# Antibody variants against ribonuclease P protein component 4

The target was ribonuclease P protein component 4 from *Methanocorpusculum labreanum*.

Target sequence: MAKAEKGVSAKKIAQERVDILFERAKEARDEPELSARYVSLAREMAMKQRVRLAHYHRRSFCPSCHAYFIPGTNLRVRIQHGKIIYTCGICGAVTRIPLNKKTESR

Starting antibody Fv, numbered sequentially along each chain: VH: EVQLVQSGAEVKKPGASVKVSCKASGYTFLDFMMHWVRQAPGQGLEWIGGIVPVNGRTFYRRKFQGRVTMTADTSTSTVYMELSSLRSEDTAVYYCARNEPYRGTLGYWGQGTLVTVSS VL: DVQVTQSPSSLSASVGDRVTITCRSSESIDEDDGDKELSWYLHKPGKAPQLLIYEVSTRASGVPDRFSGSGSGTDFTLTISSLQPEDFATYYCQQAEVTILTFGQGTKVEIK

Co-folded model of the target and the binder:
């Protein structure tokens, strides 16, 4: 299990850096290009290290065009048919979130 | 008010490249995706692709993949479309058009740029 | 990959006629599909295309009320209730699936 120890350590470090990068994106919300850059870096790190993004991180950017969401500017939130509907103002991508608290959100 | 002003007409030989510009004004440039659509003589409208200015992400119709490059210069609120390896079939009027918020519709269009490819 | 087919390819009509143009999409669009869109454009020679209808049935700003859109599923219709001389143009339906746009081949409307 020597590779498992290195894999776990590498994934843990990657997760911490992903969390920091999303914090940076939020802090940079008044500079959309910079927050988009932080999102891009976080996604690249997660993909390379095969780290799953937490639901609250995945819901902070568009799954299609990858723009960082700024509610009221480029994100519309509606409730329809028992679901929360996120619509990206830039590309129109839709994310449907069940209202049931049994979801994997953190 | 929203305006999209494109670069002027171009005449090119087969095998060359063309780069068309589209300067946007009257709105927050980074908040909207920009598309390129063309119409060849006697033909319908044809979607080429689109670009997200805030991060440079692009989406191309498969037919153009490998020949088209779209870029955005956020400091001048300008998008560009470059089409390479031109053929006579690429003779067309090229339009930029802004993606309307929350839906894939094209509410504002540039004036069009005629690109002529002739031997 | 979505296919969008218009019918007819062209038509001739007199001023005052009711004109109907149909658009068929290879993939269904229902009312709850927020990431899909069906819209209609008017295009006259020498001018940029003009948005007429979006979200199947909503008229764009400044579009006369003689233009209406309807439909659901795979079948959509643009109707001009009383054709006017300025309505000579080619009409396009367009589907969007998120970032991917697909135009129908167009319907040329000629005034007799």

All structures and binding outcomes described here were predicted by computation, and none was measured.

## Heavy-chain Y102->F with light-chain T58->N and E97->Y

These three mutations left predicted affinity about the same. In CDR-H3, F102 covered the same target patch as tyrosine, N74 to R76 and T87 to G89, suggesting that the hydroxyl was dispensable, although a backbone hydrogen bond to G89 disappeared. Neither light-chain position made steady contact. The starting design remained the incumbent, the best so far and the parent of the next candidate.

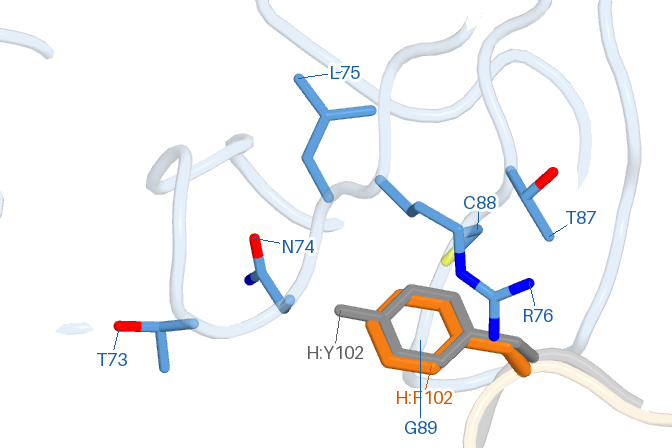
Heavy-chain Y102->F near target R76 and G89, with the old side chain gray, the new one orange and target residues blue. Only one of the repeated predictions is pictured each time, with dashes for its possible hydrogen bonds; the description keeps to bonds found in a majority of the models.

## Heavy-chain D31->N with light-chain E31->D and D32->E

The modelled interface improved slightly with this trio, which became the incumbent. Heavy-chain N31 only grazed the target, and light-chain position 31 stayed out of steady contact. Light-chain E32 gave up a backbone hydrogen bond to target R96 and brushed Q80 and H81. These contacts did not explain the gain.

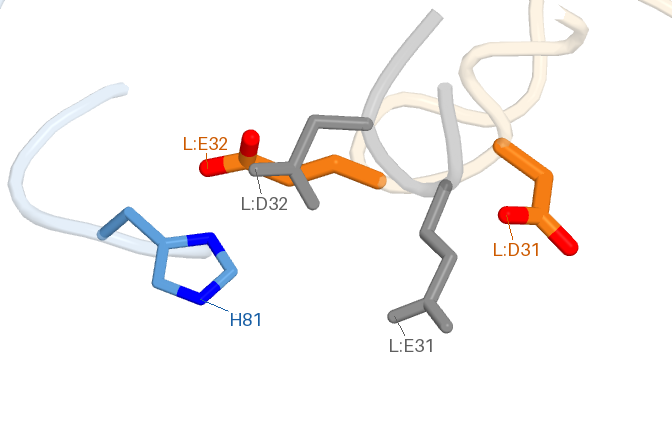
Light-chain D32->E and E31->D, with target H81.

## Heavy-chain M33->V, N99->V and P101->K

Predicted affinity fell for this candidate, and it was dropped. V33 still lay against target I90, and K101 gained a hydrogen bond to the target T73 backbone. However, V99 could not reproduce asparagine's hydrogen bond to the I90 backbone, and heavy-chain V52 also lost contact with I90. A looser hold on that target loop may have been the cost.

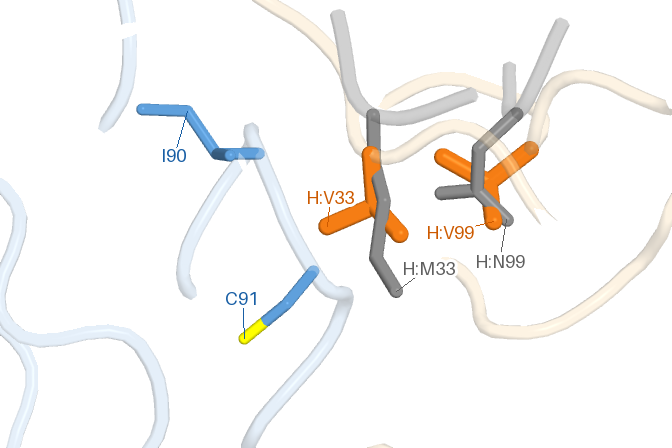
Heavy-chain M33->V and N99->V beside target I90 and C91.

## Light-chain D33->Y

D33->Y made little difference to predicted affinity, so the incumbent stayed. This CDR-L1 aspartate had formed salt bridges with target K83 and R96, whereas tyrosine made a backbone hydrogen bond to R96. The charge pairing appeared replaceable.

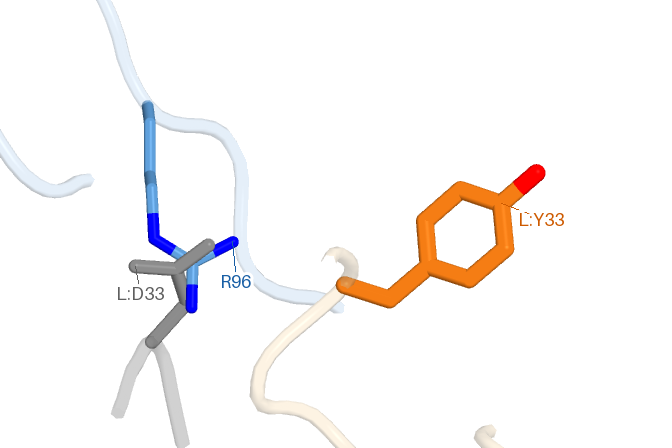
Light-chain D33->Y near target R96, with the old binder overlaid on the new pose.

## Heavy-chain P101->H and Y102->L with light-chain D33->W

Together, these mutations made the modelled interface deteriorate sharply, and none was kept. Heavy-chain H101 hydrogen-bonded to the target G89 backbone, and light-chain W33 traded salt bridges for packing. Heavy-chain L102, though, merely skimmed target R76, where tyrosine had covered a broad patch. Losing that flat ring was a plausible cause, but it was not tested alone.

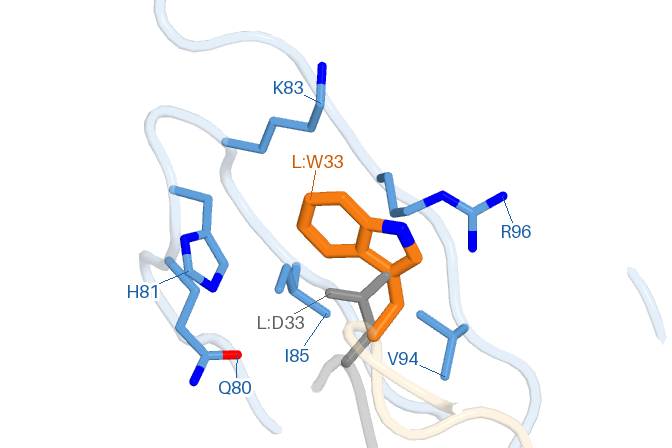
Light-chain D33->W among target H81, K83, I85 and R96.

## Heavy-chain N99->L with light-chain E32->N and G34->W

Predicted affinity held steady with this set, leaving the incumbent in place. Heavy-chain L99 exchanged the hydrogen bond to target I90 for packing against C91. Light-chain N32 made a backbone hydrogen bond to target R96, while W34 bonded to target Q80 and settled against H81, I85, V94 and R96. The added contacts may have been offset by losses, including some packing by heavy-chain Y102.

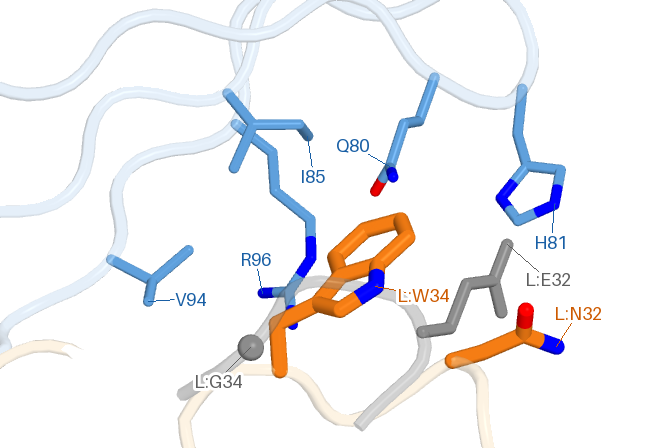
Light-chain G34->W and E32->N near target Q80, H81 and R96.

## Heavy-chain P101->K

With P101->K alone, predicted affinity rose, and the candidate became the incumbent. Proline had hardly reached target G89. Lysine rested against it and donated a hydrogen bond to the target T73 backbone, so its length and polar tip probably suited this spot in CDR-H3.

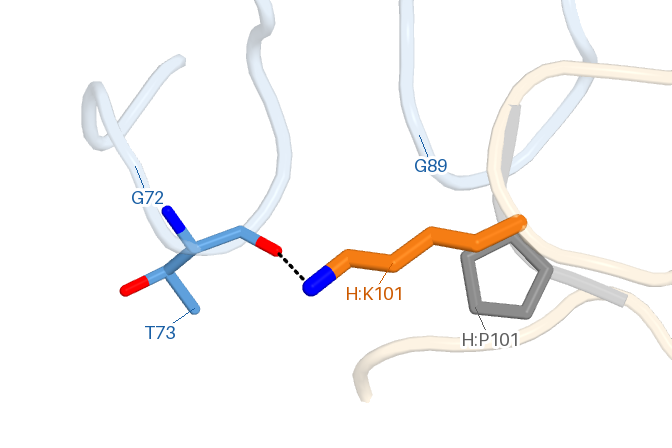
Heavy-chain P101->K beside target G72, T73 and G89.

## Heavy-chain F59->H

F59->H was expected to give a much weaker binder and was discarded. This CDR-H2 phenylalanine had only brushed target S64 and C65, and histidine still brushed S64, so direct contacts explained little. Heavy-chain L30 and V54 lost packing on the target helix around E33, hinting that the more polar ring shifted the fit.

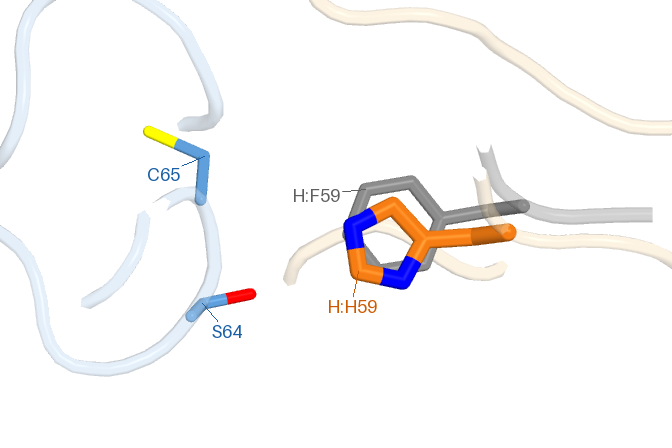
Heavy-chain F59->H near target S64 and C65.

## Heavy-chain N31->S

The modelled interface was no better or worse with N31->S, and asparagine stayed. Both small polar side chains made only glancing contact from CDR-H1 with target G89 and I90.

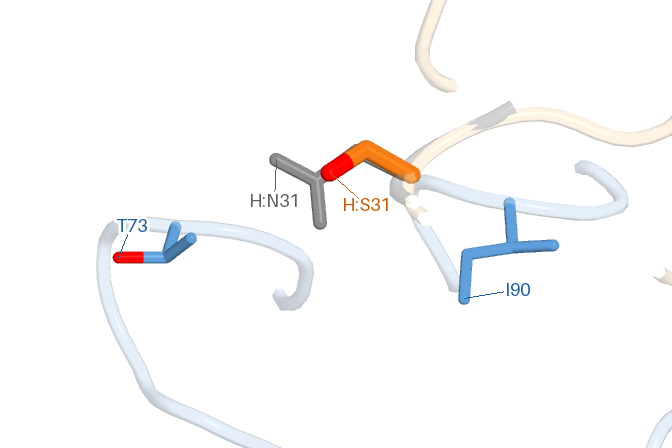
Heavy-chain N31->S near target T73 and I90.

## Heavy-chain F59->S, N99->F and Y102->L

Predicted affinity decreased steeply for this combination, which was rejected. The complex could not be modelled with confidence, so its new contacts were unknown. The mutations removed the ring near target S64, the amide that bonded to target I90 and the ring covering target L75 and R76. Any of these losses could have contributed.

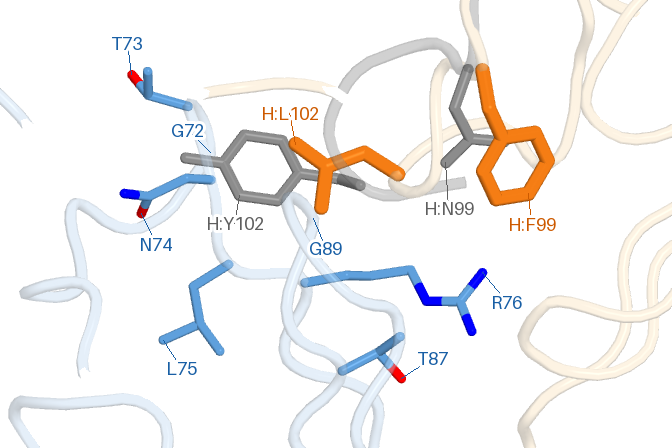
Heavy-chain Y102->L and N99->F with target L75, R76 and G89, the old binder overlaid on the new pose.

## Heavy-chain K101->R and Y102->F with light-chain V98->G

The modelled interface deteriorated under these mutations, and the incumbent held. Heavy-chain R101 kept the bond to target T73 but lost packing on G89, while F102 preserved the broad aromatic contact. Light-chain G98 had no side chain to rest on target A93, and heavy-chain M33 lost packing on target I90. Thinner coverage of this stretch may explain the decline.

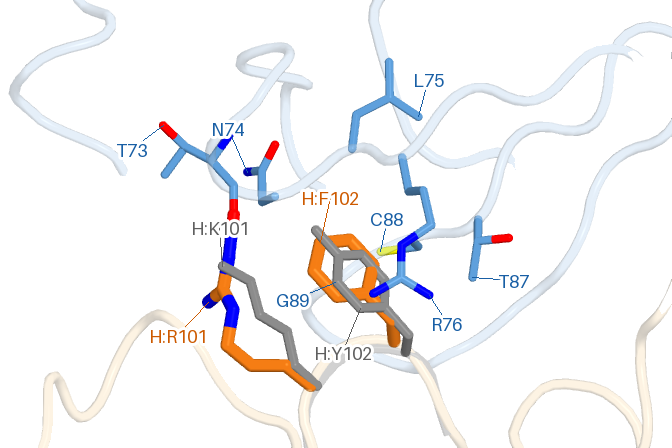
Heavy-chain Y102->F and K101->R near target T73, R76 and G89.

## Heavy-chain F59->L

F59->L left predicted affinity essentially unchanged and was not adopted. Like histidine, leucine only grazed target S64. Their different outcomes suggested that hydrophobic character mattered more here than a ring.

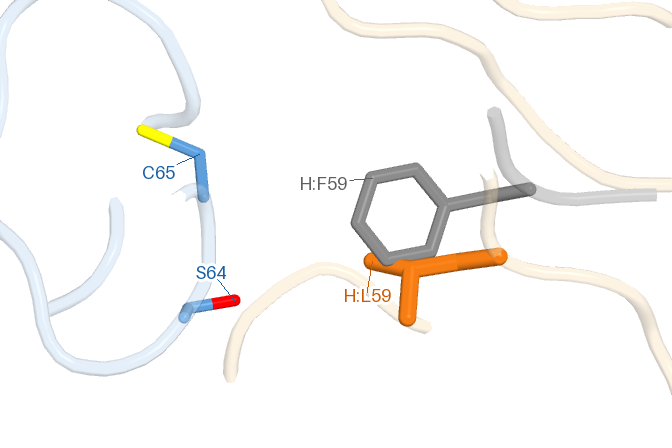
Heavy-chain F59->L near target S64 and C65.

## Heavy-chain M34->L and G104->R with light-chain V98->S

Predicted affinity increased, and all three mutations entered the incumbent. Heavy-chain R104 reached from CDR-H3 to lie against target G92, where glycine had made no steady contact. Heavy-chain position 34 stayed off the interface, and light-chain S98 gave up packing on target A93 for a faint touch on S64. Arginine's reach was an attractive explanation, but no candidate isolated it.

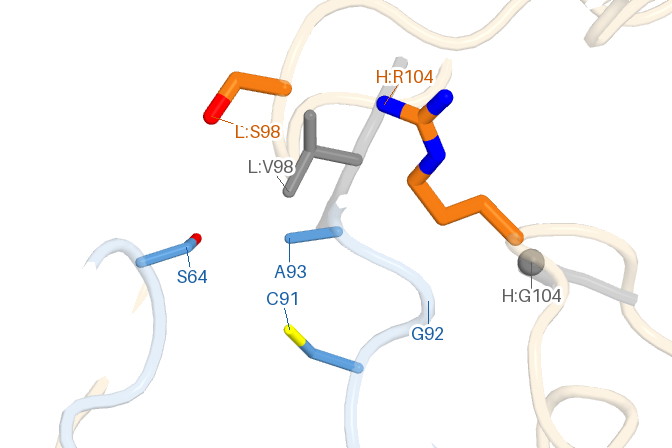
Light-chain V98->S and heavy-chain G104->R near target S64, G92 and A93.

## Light-chain D31->W

Predicted affinity barely moved with D31->W, so aspartate remained. Either residue only skimmed target R96, suggesting that this CDR-L1 position had room for bulk but little use for it.

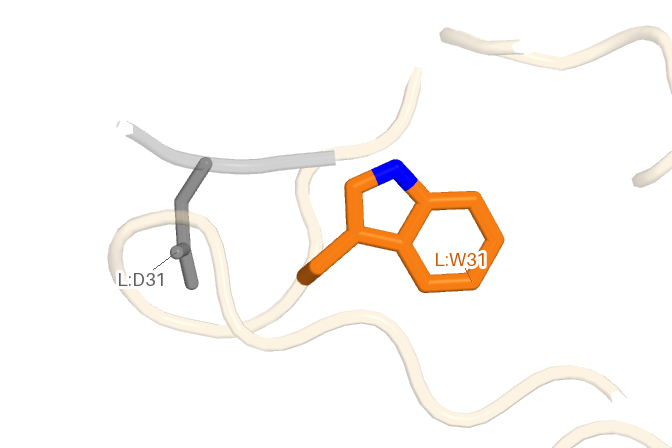
Light-chain D31->W, with the old binder overlaid on the new pose.

## Heavy-chain N31->I

The N31->I candidate was expected to be a weaker binder and was set aside. Isoleucine still brushed target G89 and I90, while neighbouring heavy-chain L30 lost its packing on target P32. A branched hydrophobic side chain may have suited this edge less well than a small polar one, though the contacts gave no clear reason.

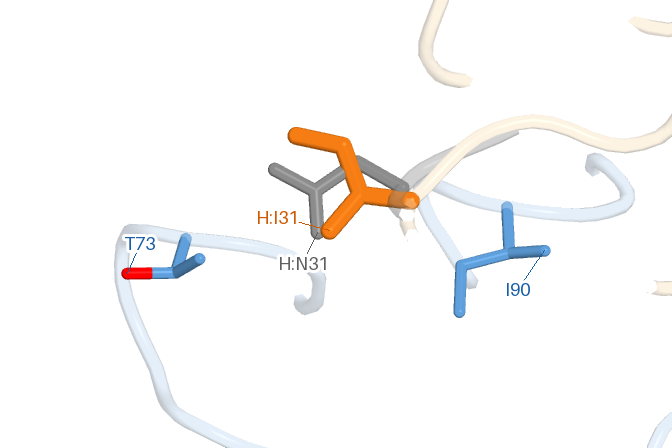
Heavy-chain N31->I near target T73 and I90.

## Light-chain E32->Y

E32->Y had no clear effect on predicted affinity and was not retained. Tyrosine leaned against target H81 in place of a backbone hydrogen bond to it. Next door, light-chain D33 lost its salt bridge to target K83 but gained contact with Q80, apparently an even trade.

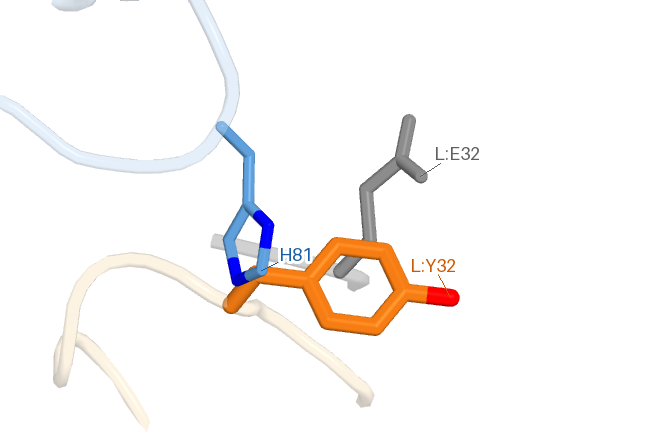
Light-chain E32->Y beside target H81.

## Heavy-chain N31->D, F32->H and K101->P

This candidate roughly matched the incumbent in predicted affinity and did not replace it. D31 and H32 stayed in light contact with target G89 and I90. P101 lost lysine's bond to target T73, but heavy-chain Y102 gained a backbone hydrogen bond to target G89, which may have compensated.

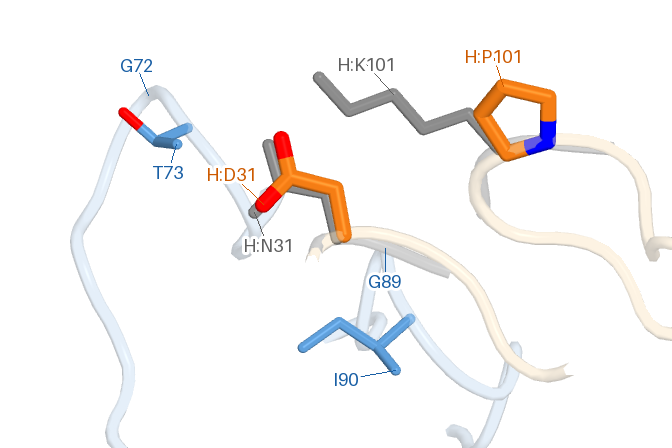
Heavy-chain K101->P and N31->D near target T73, G89 and I90.

## Heavy-chain F32->H

On its own, F32->H also left predicted affinity level, and phenylalanine stayed. Both rings sat at the fringe of target G89 and I90, consistent with a minor direct role.

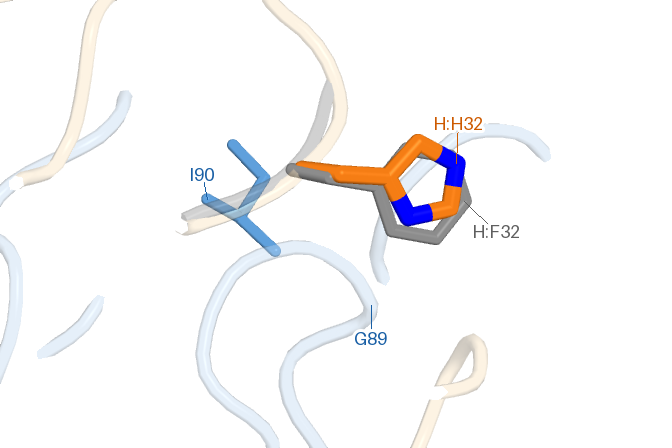
Heavy-chain F32->H beside target G89 and I90.

## Heavy-chain F32->W and N99->E with light-chain E32->L

Predicted affinity fell sharply with these mutations, and they were dropped. Heavy-chain W32 made no steady contact, E99 lost the hydrogen bond to the target I90 backbone, and light-chain L32 rested on target H81. Heavy-chain M33 and K101 also lost their bonds to target I90 and T73. A charge beside the target backbone or a bulkier ring could have unsettled this region.

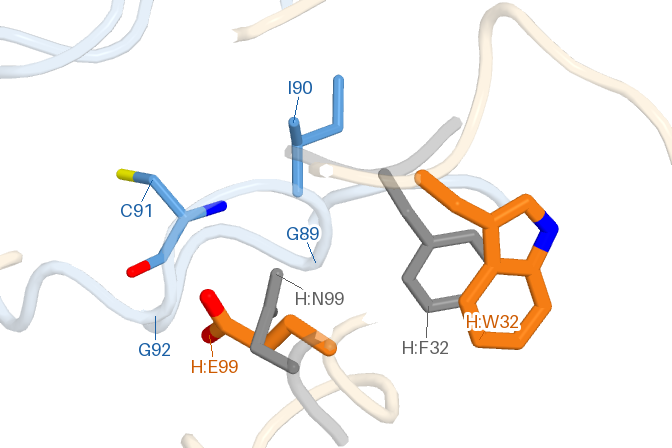
Heavy-chain N99->E and F32->W near target G89, I90, C91 and G92.

## The final design

The best design carried heavy-chain D31->N, M34->L, P101->K and G104->R, plus light-chain E31->D, D32->E and V98->S. It was expected to be a much stronger binder than the start, and its interface was modelled with confidence.

Final sequence: VH: EVQLVQSGAEVKKPGASVKVSCKASGYTFLNFMLHWVRQAPGQGLEWIGGIVPVNGRTFYRRKFQGRVTMTADTSTSTVYMELSSLRSEDTAVYYCARNEKYRRTLGYWGQGTLVTVSS VL: DVQVTQSPSSLSASVGDRVTITCRSSESIDDEDGDKELSWYLHKPGKAPQLLIYEVSTRASGVPDRFSGSGSGTDFTLTISSLQPEDFATYYCQQAESTILTFGQGTKVEIK

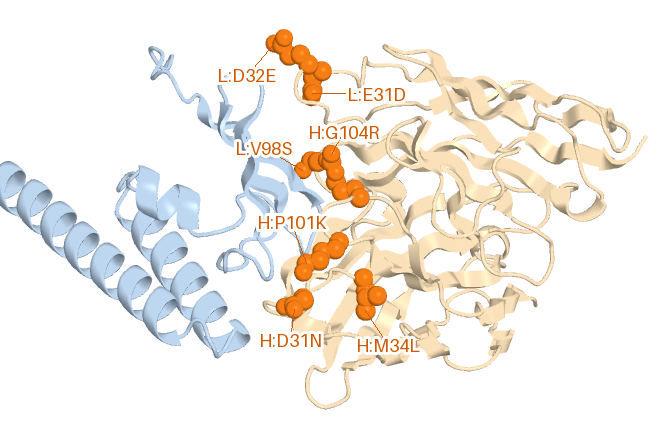
The whole final complex, with the target pale blue, the binder pale orange and side chains that differ from the start as orange spheres.

## What this target wants from a binder

The predictions favored a close fit around target G89 to G92, with hydrogen bonds to exposed target backbone. Heavy-chain M33 packed against target I90 and C91, and heavy-chain N99 bonded to the I90 backbone. An aromatic ring at heavy-chain 102 covered the adjoining surface. Long side chains at heavy-chain 101 and 104 reached target T73 and G92, although lysine's advantage at 101 seemed to depend on context and arginine at 104 arrived with other mutations.

Around that centre, heavy-chain L30 and V54 lay against target P32 and E33, and heavy-chain N55 and R57 bonded to the target backbone at C65 and S64. The predictions preferred a hydrophobic residue at heavy-chain 59 and a small polar one at heavy-chain 31. Acidic light-chain D33 and D35 met the target's basic patch at K83 and R96, but CDR-L1 was permissive, and adding aromatic bulk there brought no predicted gain.

The clearest things to avoid were histidine at heavy-chain 59 and isoleucine at heavy-chain 31, each of which lowered predicted affinity alone. Leucine at heavy-chain 102 and valine, phenylalanine or glutamate at heavy-chain 99 appeared only in combinations that lowered it, so the case against them was less direct. Leucine at 99 was tolerated in one combination.